Client: The target is the flagellar export chaperone FliS from Planctomycetota: MSQFPSASRYLDASVTTASAPELHLMLLDGALRFGRQAAQLWDAPDQRSECSRLLRRAIDIAEELVASVSGRASAISKRLEEEYAFAFRQLAFAQLNRDRGSLESALRLLAIERDTWKLAVEKLRQEGDSPAGQPAPAAPAPAPFGRLAAAGGSSLSLQG

The starting minibinder is: MSIIDQLIDLATAGPDAEVHELYLQAKALRALGDEGDEEIERAERSVLRKYYRAAARVRRARQ

This is the structural model for those sequences.
């Protein structure tokens, strides 16, 4: 019997054991990974379809990041919403106009936010390393149901 | 309050912690899973069912 679960089982396990800040960091890491992979293929004419597919995945994650902070009643959530919307627009512009500068601009912003979220995750882990104390405080109100009112509303069909 | 503390509050505070976490789980599976991966699609559907049940419980508790 294999002792190594499939990549799908690793992703499922990682997601189902992650805290909300860790899930947010995973989304940022994913957007950066796909966007950087697209950048690596940017000037390879025989890889245009793959480059576009990777860029679409990064765009879709940026859209989910906007949604994850939208509709919240805090200054930080409004600032994050604006920053993620800007990154989304820059990624979309890069795809529509094949503009590498816009791609790199989005990746720089996402990298800054990813590093900031990494510090938040690290701080929570340090606090959780105290004697088996308080669980993490209750999370803020989640994103409004509006984006998920239709249960079959998976946003993406980039089936490849 | 530091930016780091504000991010922690954004991600962890509130009465709907389970609902928020389930929402993010579903989005992470969709966004990070391979396209057409049936195991990931089943996992996402399972999480979404839990999400809708949790959201309904929170809504009823507010009535």
């Amino acid at each position: 019997m294999s002792q190594f679960p499939s990549a799908s089982r690793y992703l499922d396990a990682s997601v189902t054991t992650a805290s909300a800040p860790e899930l947010h960091l995973m989304l940022l890491d994913g957007a950066l990974r796909f966007g950087r992979q697209a950048a690596q293929l940017w000037d390879a004419p025989d890889q245009r379809s793959e480059c576009s597919r990777l860029l679409r995945r990064a765009i879709d994650i940026a859209e989910e990041l906007v949604a994850s902070v939208s509709g919240r009643a805090s200054a930080i959530s409004k600032r994050l919403e604006e920053e993620y919307a800007f990154a989304f627009r820059q990624l979309a512009f890069a795809q529509l106009n094949r503009d590498r500068g816009s791609l790199e601009s989005a990746l720089r912003l996402l990298a800054i936010e990813r590093d900031t979220w990494k510090l938040a995750v690290e701080k929570l882990r340090q606090e959780g390393d105290s004697p088996a104390g308080q669980p993490a405080p209750a999370a803020p109100a989640p994103a409004p149901f509006g984006r998920l009112a239709a249960a079959g509303g998976s946003s993406l069909s980039l089936q490849g | 309050m530091s930016i780091i503390d504000q991010l922690i509050d954004l991600a962890t505070a509130g009465p709907d912690a389970e609902v928020h976490e389930l929402y993010l789980q579903a989005k992470a599976l969709r966004a990070l899973g391979d396209e057409g991966d049936e195991e990931i699609e089943r996992a996402e559907r399972s999480v979404l069912r839990k999400y809708y049940r949790a959201a309904a419980r929170v809504r009823r508790a507010r009535q």

Consultant: All the structures and binding effects here are computed predictions, not measurements.

Client: The first variant combines Y23R and A28V in the binder's second helix, where Y23 rests against target S68 and A28 against target V15. How does it fare?

Consultant: It ranks better and becomes the running best. R23 forms a salt bridge with target E64, while V28 reaches target L23, M26 and L27 as well as V15. Charge pairing and fuller hydrophobic packing could both contribute, but this variant cannot separate them.

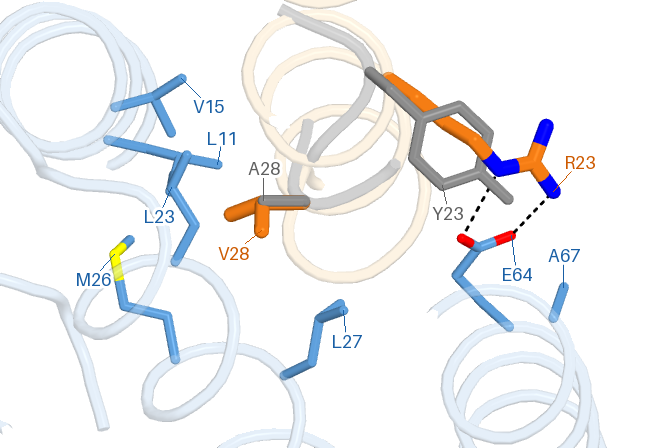
Y23R and A28V near target V15, L23, M26, L27 and E64, with old side chains gray, new ones orange and target residues blue. Each close-up shows one of several predicted models, with close polar atoms joined by dashes; a bond that most other predictions lack is treated as absent in the text.

Client: Building on that, what about E39A? In the binder's third helix, E39 hydrogen-bonds to target S8.

Consultant: It ranks about the same, so the running best stays. A39 makes no lasting target contact, and the bond from binder H20 to target R72 also disappears. Neither hydrogen bond seems essential.

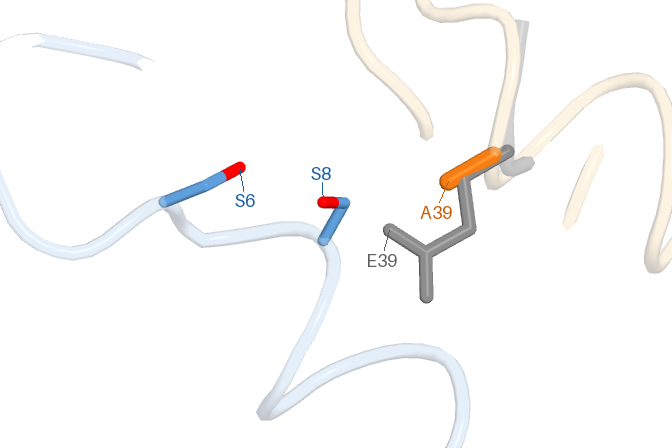
E39A beside target S6 and S8.

Client: Further along that helix, A43 only grazes target D12. What does A43W do?

Consultant: It is expected to hurt, and is dropped. The tryptophan lies against target D12 and T16, but those polar neighbors may offer a large aromatic ring little reward.

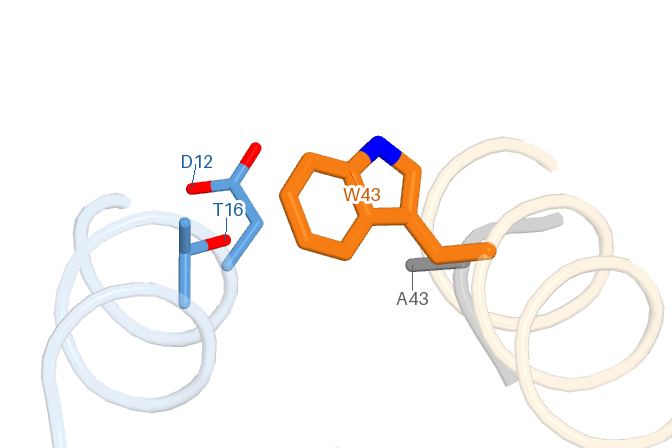
A43W beside target D12 and T16.

Client: And A11W with I40F? In the binder's first helix, A11 touches target P21 and W117; in its third, I40 touches target S8 and L11.

Consultant: The pair ranks far worse. W11 spreads across target A20, P21, H24, S68, V69, R72 and W117, and F40 keeps the isoleucine's partners. Meanwhile, binder L7 loses target T116 and binder L29 loses target L11. Either ring may be too bulky to let the helices settle, though I cannot say which.

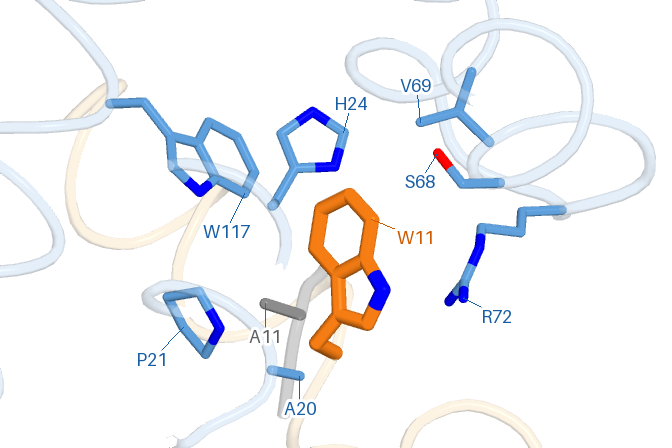
A11W among target A20, P21, H24, S68, V69, R72 and W117.

Client: Binder K27, in the second helix, lies against target E64. How does K27W compare with the running best?

Consultant: It ranks about level and is not kept. The pose shifts, with W27 touching target D60 and E64 and hydrogen-bonding to the latter. Lysine is apparently replaceable here, perhaps because the indole also offers a hydrogen-bond donor.

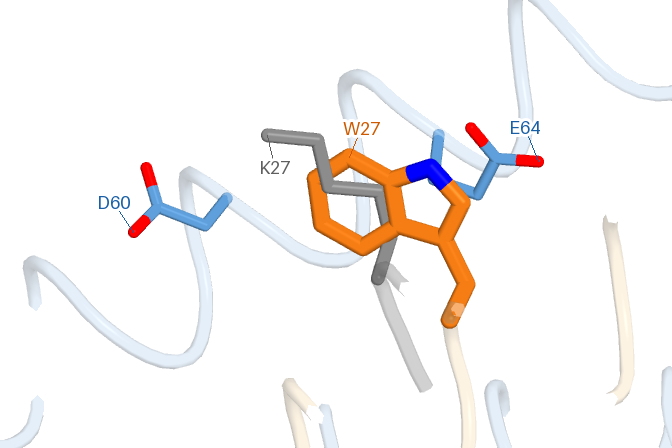
K27W beside target D60 and E64.

Client: What about Q25L? In that same binder helix, Q25 sits against target V15 and L23.

Consultant: It is predicted to bind far worse. L25 keeps both partners and adds target T16, while binder E21 gains contact with target A20. However, binder V28 loses target M26, L32 loses target L11, and E39 loses its bond to target S8. Leucine's branching may disturb the neighboring packing, but the contacts do not fully explain so large a drop.

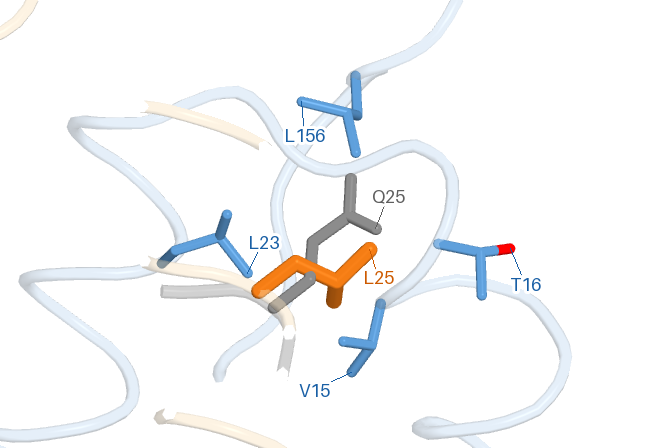
Q25L near target V15, T16 and L23.

Client: Binder R23 makes the salt bridge with target E64. What happens with R23L?

Consultant: That ranks lower, so arginine stays. Leucine finds no stable partner on the target. Being shorter and uncharged, it cannot pair with the glutamate, which suggests the salt bridge is useful.

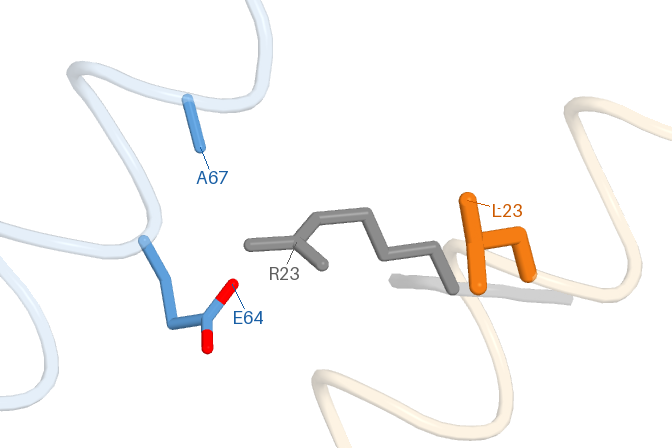
R23L near target E64 and A67.

Client: How about L29Q with I40K? Binder L29 contacts target L11 and V15, and binder I40 contacts target S8 and L11.

Consultant: Together they rank far lower. The binder cannot be placed reliably, so there are no new contacts to interpret. Polar side chains plausibly spoil the hydrophobic cover over target L11, though either mutation could be responsible.

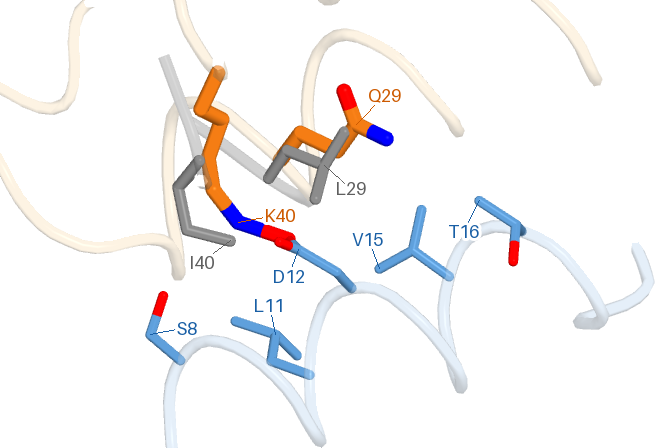
L29Q and I40K near target S8, L11, D12, V15 and T16.

Client: Next, L10K with E21L. Binder L10, in the first helix, nestles against target R72, I76 and S77, with a backbone hydrogen bond to R72. Binder E21, in the second, only brushes target A18, S19, A20 and L23.

Consultant: This variant is predicted to bind far worse. The pose moves, neither new residue holds a target contact, and binder I4 loses target T116, L119 and K123. A lysine beside target R72 could be repelled and unseat the first helix, but E21L may share the blame.

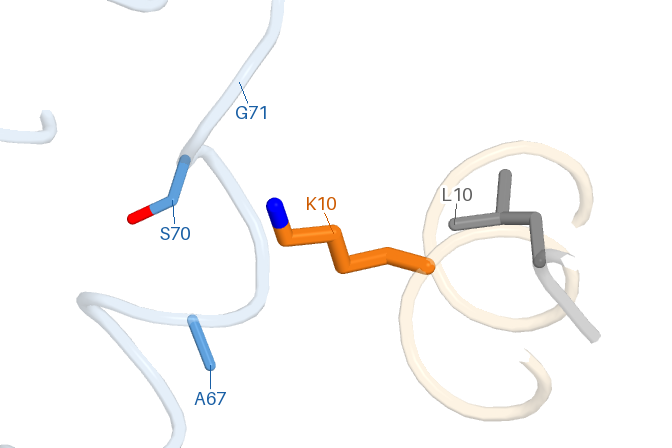
L10K near target A67, S70 and G71, with the old binder laid onto the new pose.

Client: Binder H20, in the second helix, hydrogen-bonds to target R72. What does H20D change?

Consultant: The ranking is essentially unchanged, and H20 stays. The aspartate hardly reaches target R72, and binder L24 loses target A20. Opposite charges evidently do not guarantee a salt bridge, and the original bond again looks dispensable.

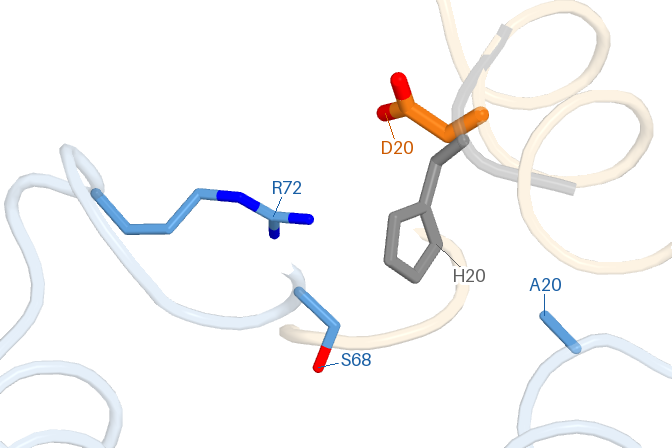
H20D near target A20, S68 and R72.

Client: What of L10H with L32F? Binder L10 sits by target R72, I76 and S77, and binder L32, in the second helix, touches target L11 and M26.

Consultant: The combination ranks worse. H10 keeps the backbone bond to target R72, hydrogen-bonds to S77 and adds V69, L80 and W117, but loses I76. F32 extends to target G30 and F34. Despite the added contacts, partly burying a polar histidine or fitting a rigid phenyl ring may be costly; the two effects are not separable.

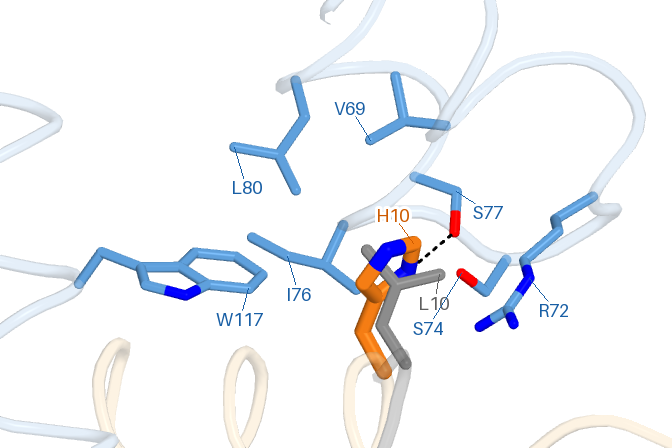
L10H among target V69, R72, I76, S77, L80 and W117.

Client: Binder V28 meets target V15, L23, M26 and L27. How does V28L do?

Consultant: It is expected to hurt. Leucine touches the same residues, while binder L24 loses target A20 and binder L32 loses target M26. The longer side chain probably props the helix away from a site that valine already fills.

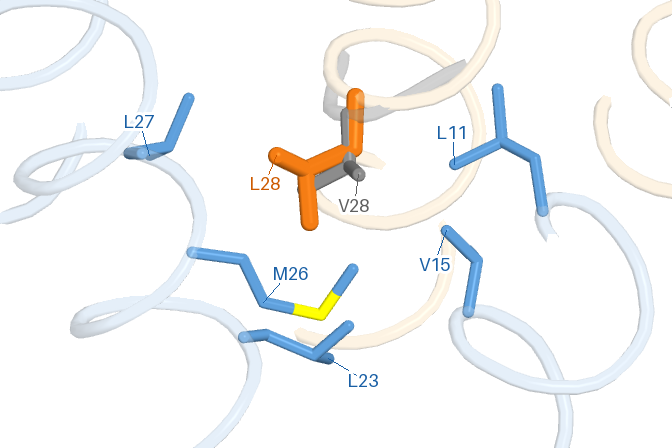
V28L among target V15, L23, M26 and L27.

Client: And I3W with Q25V? Near the binder's N-terminus, I3 lightly touches target I76, R79 and T116, while binder Q25 rests on target V15 and L23.

Consultant: They rank far worse. W3 contacts target T116 and P144, and V25 keeps the glutamine's partners. Binder I4 loses target T116, and E39 loses its bond to target S8. Given Q25L, replacing the glutamine is a reasonable suspect, but I3W is not tested alone.

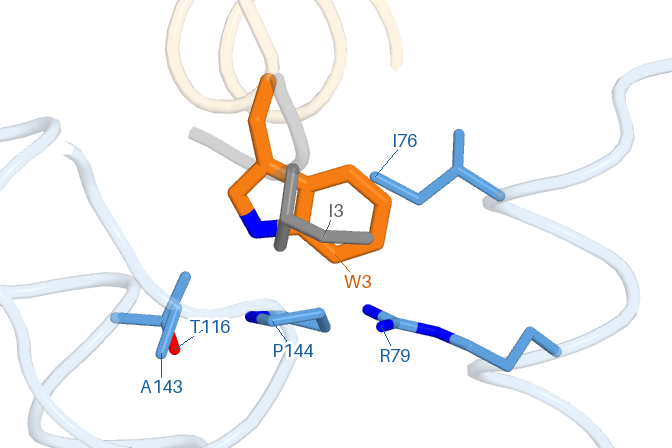
I3W near target I76, R79, T116 and P144.

Client: What about V28P, at the binder valine touching target V15, L23, M26 and L27?

Consultant: It ranks far lower, and no trustworthy bound arrangement emerges. Proline lacks the backbone NH needed for helical hydrogen bonding, so it probably distorts the second helix where it meets this hydrophobic patch.

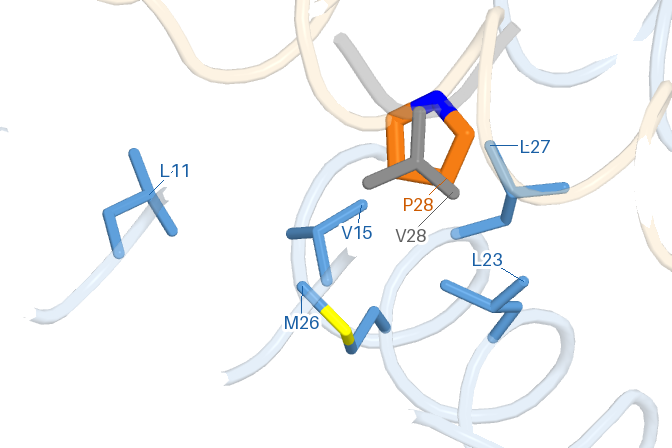
V28P near target V15, L23, M26 and L27.

Client: Binder A11 touches target P21 and W117. What happens with A11L?

Consultant: It is predicted to bind better and becomes the running best. Leucine keeps both partners and adds target A20 and H24. Binder E21 also gains target A20, although binder I4 and L7 lose target T116. Leucine seems to fill space that alanine leaves empty. Tryptophan may overfill it, though that variant also carries I40F.

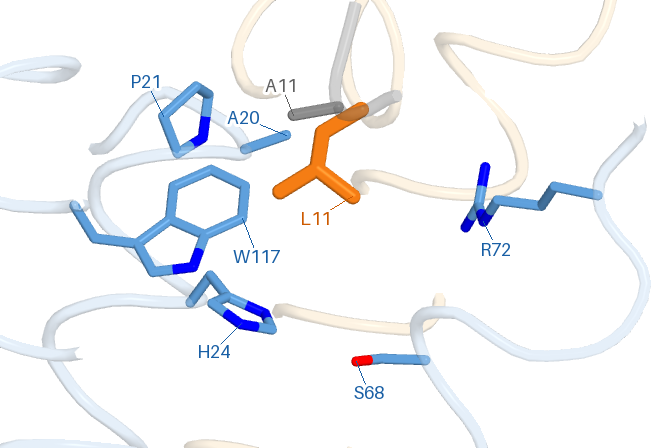
A11L among target A20, P21, H24 and W117.

Client: On that background, what about G33A? G33, in the loop after the binder's second helix, makes a backbone hydrogen bond to target R57.

Consultant: It ranks no better or worse, so glycine stays. Alanine keeps the bond, while binder E21 loses target A20. Since the bond uses the backbone, an added methyl group probably matters little.

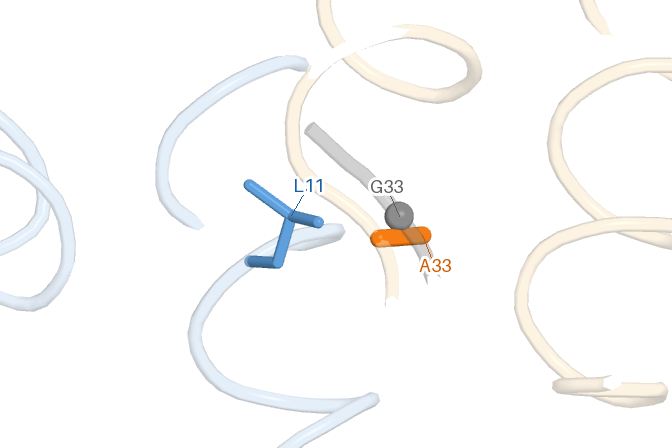
G33A with target L11 shown.

Client: Which design is best overall?

Consultant: The one carrying A11L, Y23R and A28V, which ranks far better than the start and has a confidently predicted interface: MSIIDQLIDLLTAGPDAEVHELRLQAKVLRALGDEGDEEIERAERSVLRKYYRAAARVRRARQ

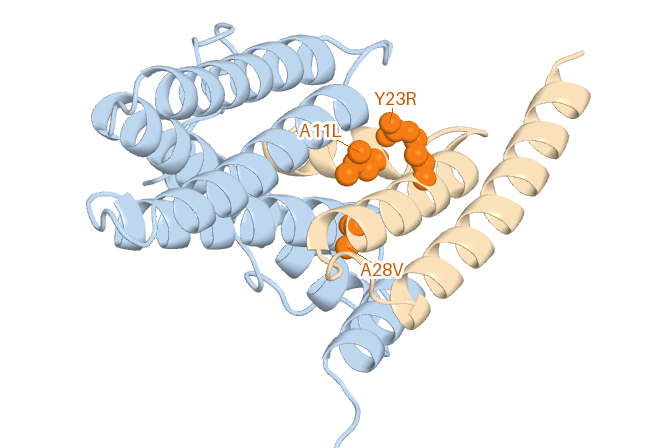
The final complex, with the target pale blue, the binder pale orange and side chains that differ from the start as orange spheres.

Client: So what does this target want from a binder?

Consultant: The predictions favor well-fitted aliphatic side chains on two main surfaces. From the binder's first helix, I4, L7 and I8 cover the target around I76, L80, W117 and A120. Binder L10 sits by target R72, and leucine is preferred to alanine at binder position 11, against target P21 and W117. On the other surface, binder L24, V28, L29, L32 and I40 cover the patch around target L11, V15, L23 and M26, with valine preferred to leucine at 28.

Among polar binder residues, the predictions favor arginine at 23, paired with target E64, and keeping glutamine at 25. Binder D5 pairs with target K123, and the backbone at 31 and 33 bonds to target R57, though neither interaction is tested by removal. Binder positions 20, 27, 33 and 39 tolerate the substitutions tried.

The predictions argue against proline at binder position 28, leucine at 23 or 25, and tryptophan at 43. Less certainly, because the evidence comes from paired mutations, they discourage polar residues at 10, 29 and 40, and aromatic rings at 3, 11, 32 and 40. A side chain that touches more of the target does not necessarily improve predicted binding.